The target was a NIPSNAP domain-containing protein from Alphaproteobacteria.

Target sequence: MIIDHRTYTVRHGHMKQYLEQFERVALPIQLRHLGKFIGSFVSDIGPQNQVVHIWAYDDITDRETRRANMAADPEWQAFLTLNAGSFVAQENKILKPTTFTKL

Starting nanobody (VHH), numbered sequentially along the chain: DVQLVESGGGLVQPGGSLRLSCAASGFTFSDYIMGWFRQAPGKEREFIGAIGVFSGATFYAVSVKGRFTISRDNSKNTLYLQMNSLRPEDTAVYYCAAARDEELLALGLGYWGQGTLVTVSS

A model of the two together, with the target as the first chain:
């Protein structure tokens, strides 16, 4: 099992609209294609305008295959157009759970 | 210092086939997701497809799925596009692209080549 920890910096003043569009449009598409949704979190204190989306996969090949299938979906391509310009930065880490983590 | 150089473009008859190559340098080719885009005269640039790093998974735009095949040779730092059953609407300048993330590639962000012209005409 691996964890894809994705951090997006959203353009200042756009977080509320982004979260609404993500929940309504993006998330149903991602649930059809991606692995296990672990959660999504916004920064409350600390670096501002950040959202973290966390997904689990069997391995790195499983992640790549599933994200490729999503990228080929016309509905996802339409969401990328709708969401154009919302992000000012993105980073991700591929993590392994510790032995004491329960998912 | 990064270069992507497309080759193999030219004039081809409808129903014909053509193979494009993209020679890459200035970065670790095997660490990058590679893809193809095209731009027809008077139209916006269109994503064609891409090939992954780890599994070699490919994904394609609906307009070319089943006709076009993307492959890569990491030993030669080269990306390929095999185009079969070509149609006049496939006429465009074809671009090679490289990115570290599949989302960035799909958004048209990353390194780009200068393009090679493909003309499909009788």
């Amino acid at each position: 099992m691996i964890i894809d920890h994705r951090t997006y910096t959203v353009r200042h003043g756009h977080m509320k609209q982004y979260l609404e569009q993500f929940e309504r449009v993006a998330l149903p598409i991602q649930l059809r294609h991606l692995g296990k949704f672990i959660g999504s979190f916004v920064s409350d204190i600390g670096p501002q305008n950040q959202v973290v989306h966390i997904w689990a996969y069997d391995d790195i090949t499983d992640r790549e295959t599933r994200r490729a299938n999503m990228a080929a979906d016309p509905e996802w391509q339409a969401f990328l157009t709708l969401n154009a310009g919302s992000f000012v930065a993105q980073e991700n880490k591929i993590l392994k759970p510790t032995t004491f983590t329960k998912l | 210092d990064v270069q992507l150089v497309e080759s193999g473009g030219g004039l081809v008859q409808p129903g014909g086939s053509l193979r494009l190559s993209c020679a890459a340098s200035g970065f670790t080719f095997s660490d990058y997701i590679m893809g193809w885009f095209r731009q027809a005269p008077g139209k916006e640039r269109e994503f064609i497809g891409a090939i992954g790093v780890f599994s070699g998974a490919t994904f394609y735009a609906v307009s070319v799925k089943g006709r076009f095949t993307i492959s890569r040779d990491n030993s030669k730092n080269t990306l390929y596009l095999q185009m079969n059953s070509l149609r006049p609407e496939d006429t465009a300048v074809y671009y090679c692209a490289a990115a570290r993330d599949e989302e960035l590639l799909a958004l048209g962000l990353g390194y780009w080549g200068q393009g090679t012209l493909v003309t499909v005409s009788s």

All structures and binding changes here are computed predictions, and none was measured.

## Mutant 1: G52Y

Predicted engagement of the target intensified greatly with G52Y in CDR2. The glycine had only grazed target E64, whereas the tyrosine lay against E64, R67 and A68 on a target helix. Its broad ring probably filled an empty space, covering the small alanine and the aliphatic stems of the two charged residues. This mutant became the parent.

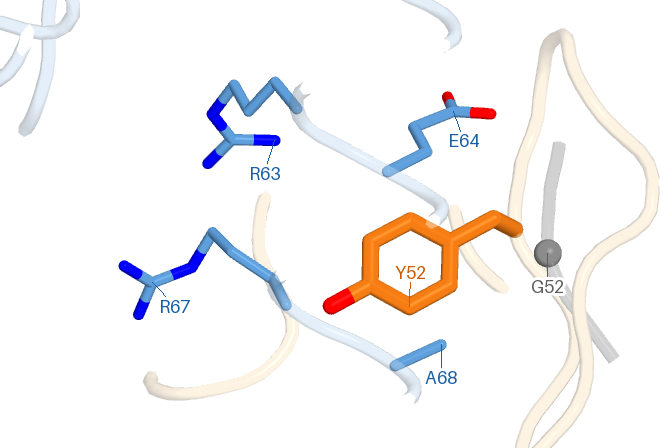
G52Y near target R63, E64, R67 and A68, with the old side chain in gray, the new one in orange and target residues in blue. The close-ups each come from a single predicted structure, whose polar contacts are dashed; the text goes by what most predictions agree on, which may be fewer bonds.

## Mutant 2: Y52L

The modelled affinity of Y52L came out far behind the parent's. With the tyrosine gone from target E64, R67 and A68, the nanobody could not be placed reliably, so there were no new contacts to inspect. Hydrophobicity alone was apparently no substitute for the ring's shape and reach. Y52 stayed.

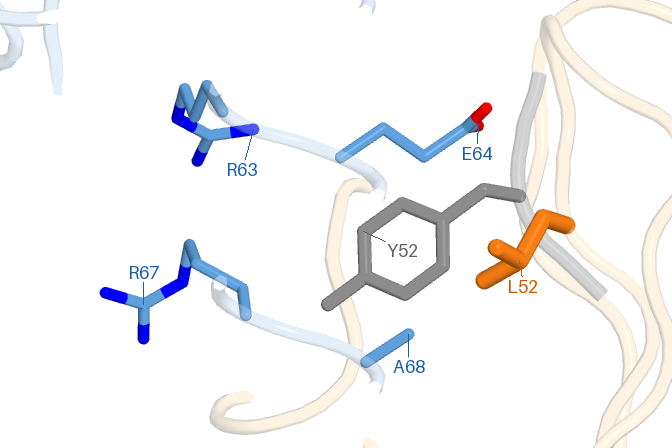
Y52L beside target R63, E64, R67 and A68.

## Mutant 3: E103Y

With E103Y in CDR3, binding dropped, according to the model. The glutamate had formed salt bridges with target R6 and R67, and had both packed against and hydrogen-bonded to target Y8. The tyrosine rested on target Y8, L80 and F87 and hydrogen-bonded to N83. Those contacts seemingly did not repay the loss of a negative charge between two arginines, and E103 was retained.

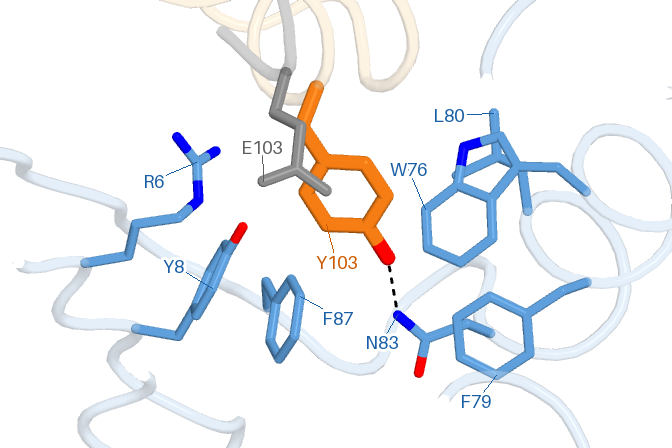
E103Y among target R6, Y8, W76, L80, N83 and F87.

## Mutant 4: Y52V

Computed engagement waned sharply with Y52V. No trustworthy bound arrangement emerged once the tyrosine's packing on target E64, R67 and A68 was removed. Valine is short and branches next to the backbone, so it probably could not span that stretch of helix. The parent was unchanged.

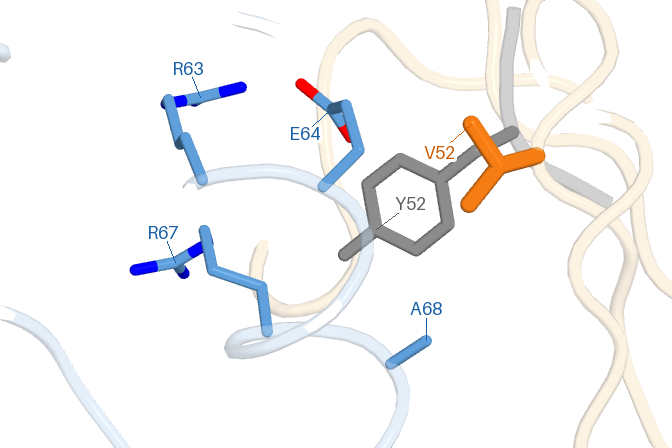
Y52V with target R63, E64, R67 and A68.

## Mutant 5: Y52N

Set against the parent, Y52N came out behind in predicted affinity. Asparagine still leaned on target E64 but gave up the packing on R67 and A68, and the nanobody shifted on the target. The penalty was smaller than for leucine or valine, perhaps because a flat, polar amide suited these charged surroundings better than a branched hydrocarbon. Tyrosine was kept.

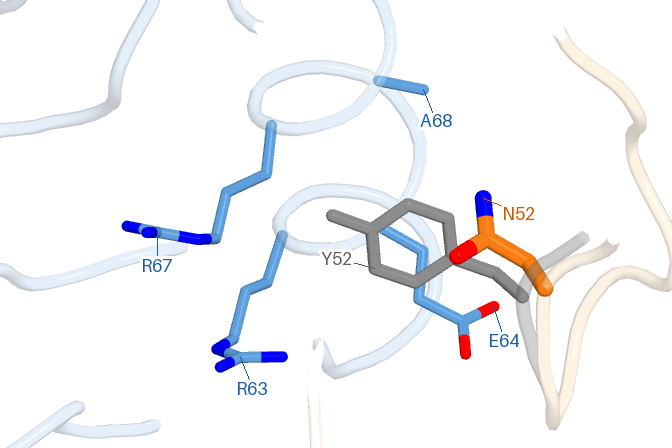
Y52N next to target R63, E64, R67 and A68.

## Mutant 6: A57N/E103Q

When A57N/E103Q was tried, modelled binding fell steeply. In the parent, A57 in CDR2 only brushed target E64, T65 and A68, while E103 bridged target R6 and R67. The mutant yielded no dependable complex. Glutamine has roughly glutamate's shape but no charge, so lost salt bridges were a plausible cause, although this pair could not apportion the blame. Neither mutation was kept.

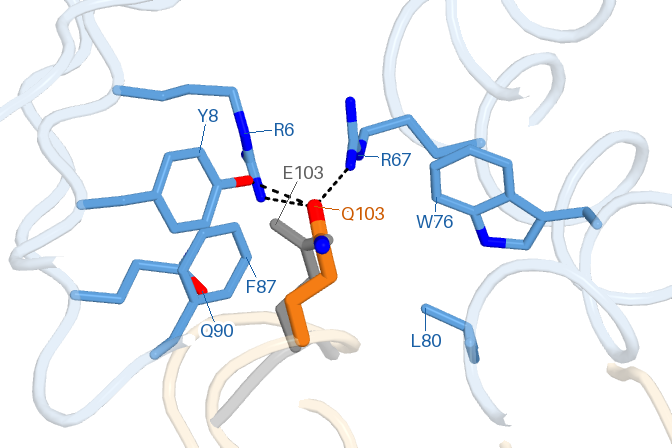
E103Q surrounded by target R6, Y8, R67, W76, L80, F87 and Q90.

## Mutant 7: F54V/F59W

Predicted engagement waned for the CDR2 pair F54V/F59W. F54 had covered target I60 and E64 and made a backbone hydrogen bond to E64. Valine hardly reached E64, and binder V53 also lost its backbone bond to that residue. At position 59, tryptophan preserved the packing on target A68 and A71 and added A72. The losses around position 54 may have outweighed that addition, but neither mutation was tested alone. Both were dropped.

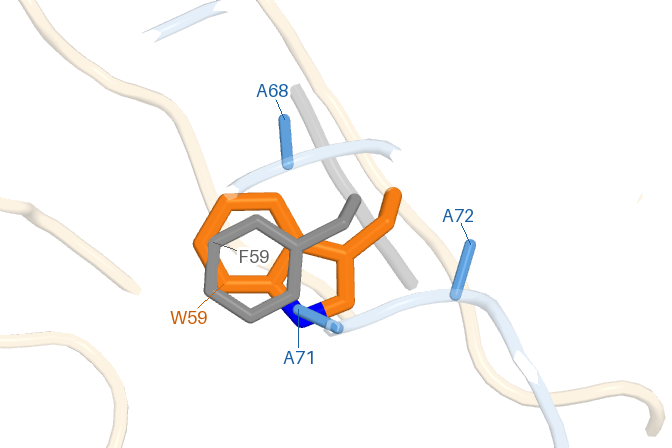
F59W alongside target A68, A71 and A72.

## Mutant 8: F54K

The computed affinity of F54K came out about even with the parent's. Lysine still packed against target I60, though the packing on target E64 and the backbone hydrogen bonds to it from binder positions 53 and 54 disappeared. Its long aliphatic stem may have stood in for part of the ring, with a positive charge near E64 offering some compensation. The parent kept F54.

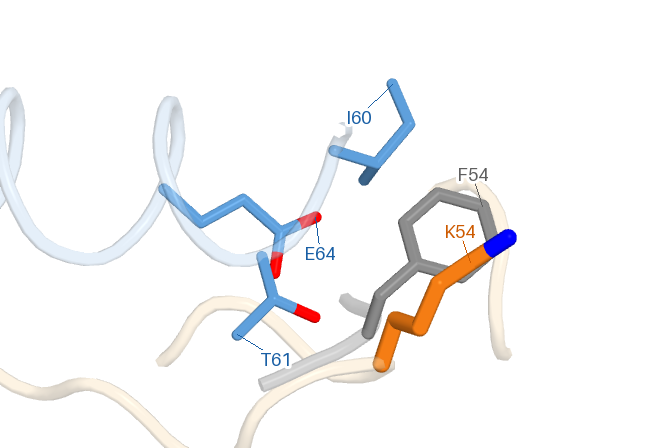
F54K near target I60, T61 and E64.

## Mutant 9: S55R

With S55R in CDR2, the model showed a drop in binding. Arginine preserved the packing on target T61 and the backbone hydrogen bond to E64, but lost the serine's side-chain bond to E64. A small, well-placed hydroxyl appeared to be worth more here than a long side chain of complementary charge. S55 stayed.

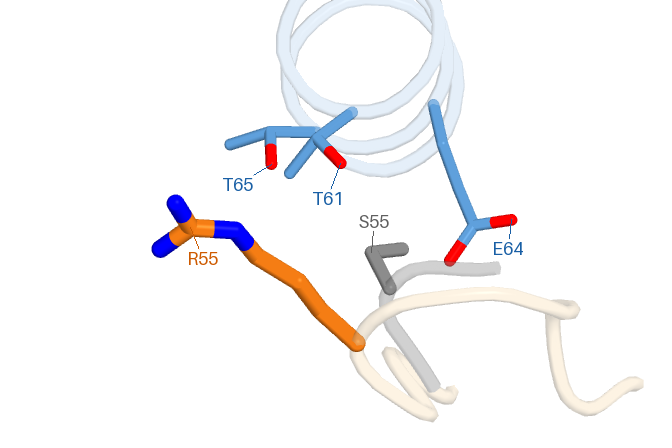
S55R beside target T61, E64 and T65.

## Mutant 10: Y52L/S55N

Engagement by Y52L/S55N was predicted to weaken greatly. The mutations removed both the ring lying on target E64, R67 and A68 and the hydroxyl bonded to E64, and no convincing binding mode remained. Since Y52L alone had fared similarly, the result said little about asparagine at position 55. The pair was discarded.

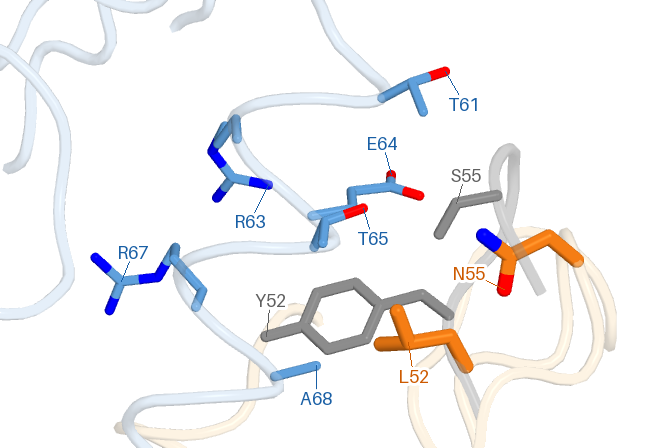
Y52L/S55N with target T61, R63, E64, T65, R67 and A68.

## Mutant 11: A57N

On its own, A57N trailed the parent in modelled affinity. Where alanine had made only glancing contact, asparagine gained a hydrogen bond to target T65, and binder L109 picked up packing on target A89. However, binder V53 and F54 lost their backbone bonds to target E64, and binder D101 came close to the like-charged target D4. These costs elsewhere probably exceeded the gains, and A57 was retained.

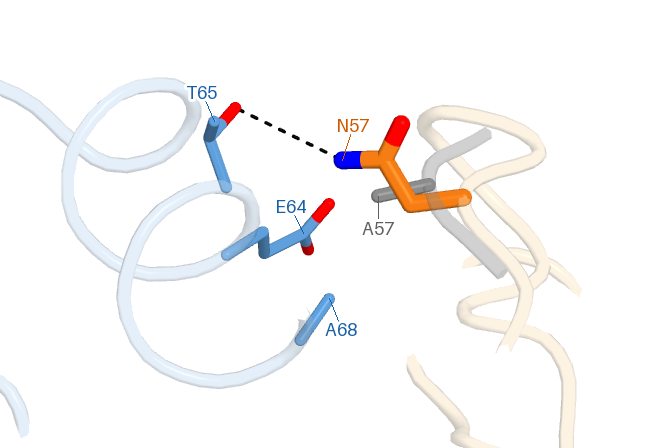
A57N next to target E64, T65 and A68.

## Mutant 12: G56H

When G56H was tried in CDR2, predicted binding held roughly steady. Histidine, like the glycine before it, scarcely met target E64, suggesting that this position had little to grip. Binder E102 lost its packing on target R67 with no evident overall cost. The mutation was not carried forward.

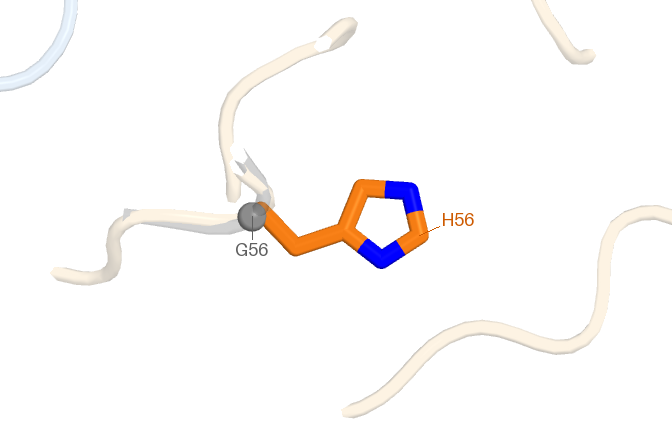
G56H, with no target residue close enough to be drawn.

## Mutant 13: V53G

Modelled engagement intensified with V53G in CDR2. Valine had made a backbone hydrogen bond to target E64, while glycine only skimmed that residue, so the contacts did not explain the gain. Extra backbone freedom beside binder Y52 might have let the loop settle more comfortably. The design carrying G52Y/V53G became the parent.

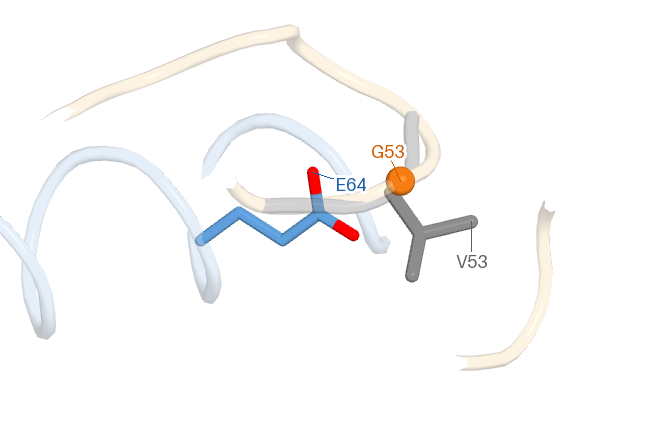
V53G near target E64.

## Mutant 14: Y52L/D101A

Against the new parent, Y52L/D101A came out far behind in predicted affinity. The parent's Y52 had packed on target E64, R67 and A68, and its D101 in CDR3 had formed salt bridges with target R6 and R63. The mutant could not be positioned with any certainty. Removing the charge may have hurt, but Y52L had caused a large loss by itself, leaving the effect of D101A unresolved. Neither mutation was kept.

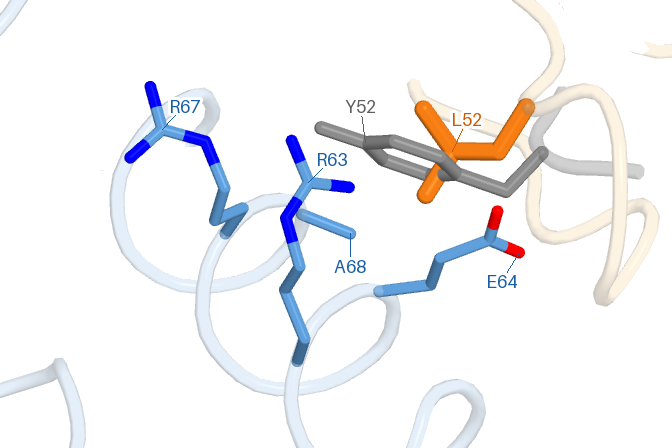
Y52L among target R63, E64, R67 and A68.

## Mutant 15: T58S/E102D

With T58S/E102D, binding rose, according to the model. Position 58 in CDR2 stayed in marginal contact with target A68, and position 102 in CDR3 kept its salt bridge to target R67, so the contacts offered no clear reason. The shorter aspartate might have held that bridge at a lower cost in flexibility, but neither mutation could be credited separately. Both joined the parent.

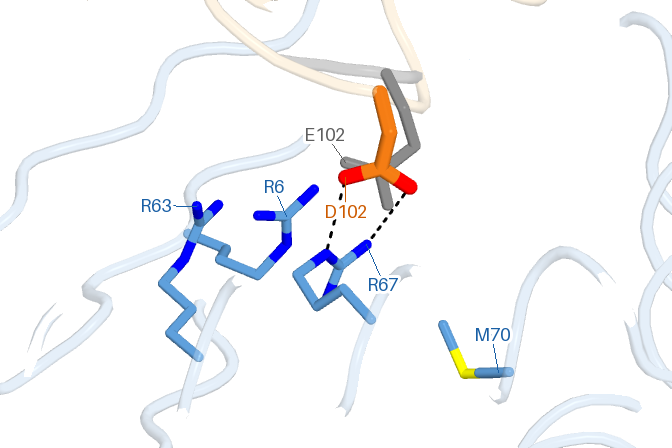
E102D beside target R6, R63, R67 and M70.

## Mutant 16: A106L

Computed engagement strengthened with A106L in CDR3. Alanine had made no consistent contact with the target, whereas leucine reached target L80, a natural hydrophobic partner. Elsewhere, binder G53 gained a backbone hydrogen bond to target E64, binder A57 packed against that same glutamate, and binder D101 traded packing on target N92 for Q90. The gain probably reflected the new nonpolar contact, perhaps helped by a closer fit of CDR2. A106L was kept.

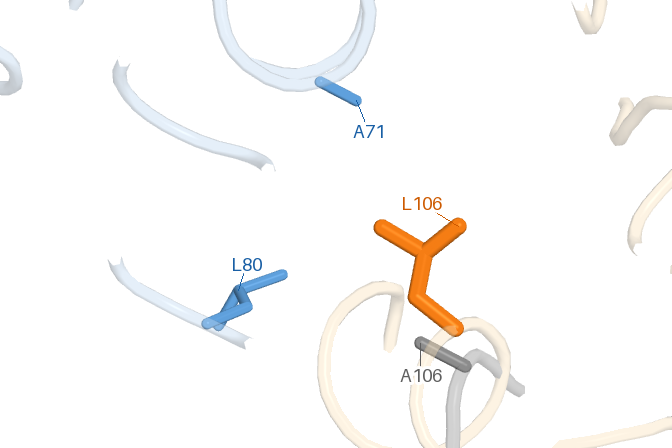
A106L with target A71 and L80.

## The resulting design and what the predictions favored

The best design overall carried G52Y/V53G/T58S/E102D/A106L. It was predicted to bind far better than the starting nanobody, and its interface was modelled with confidence.

Final sequence: DVQLVESGGGLVQPGGSLRLSCAASGFTFSDYIMGWFRQAPGKEREFIGAIYGFSGASFYAVSVKGRFTISRDNSKNTLYLQMNSLRPEDTAVYYCAAARDDELLLLGLGYWGQGTLVTVSS

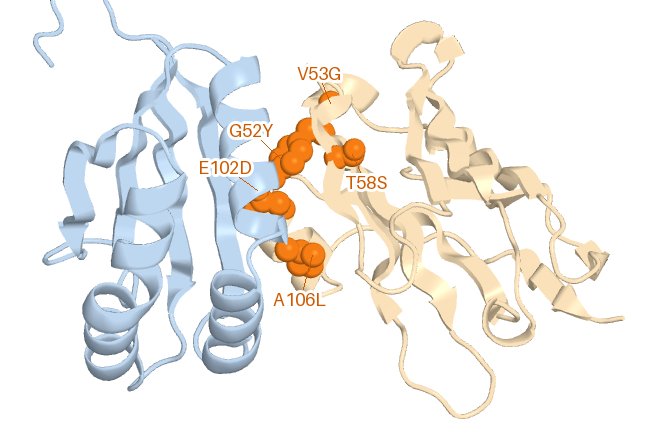
The whole final complex, with the target in pale blue, the binder in pale orange and the side chains that differ from the start as orange spheres.

Along the target's helical face from I60 to A71, the predictions favored a CDR2 mixing broad side chains with small ones. The clearest preference was for tyrosine at binder position 52, lying across target E64, R67 and A68. Nearby, they favored glycine at 53, a serine at 55 to hydrogen-bond to target E64, and alanine over asparagine at 57. Binder position 54 accepted phenylalanine or lysine, both long enough to reach target I60, while binder F59 covered target A68 and A71.

In CDR3, the favored design placed acidic D101, D102 and E103 against the target's R6, R63 and R67, with the most direct evidence for keeping the charge at 103. Binder L104, L106 and L107 covered the hydrophobic patch at target L80 and F87, and binder R100 hydrogen-bonded to the backbone of target N92.

The predictions argued against leucine or valine at binder position 52, arginine at 55 and an uncharged residue at 103. They also disfavored mutations that gained a new contact while sacrificing established salt bridges or the loop's backbone hydrogen bonds to target E64.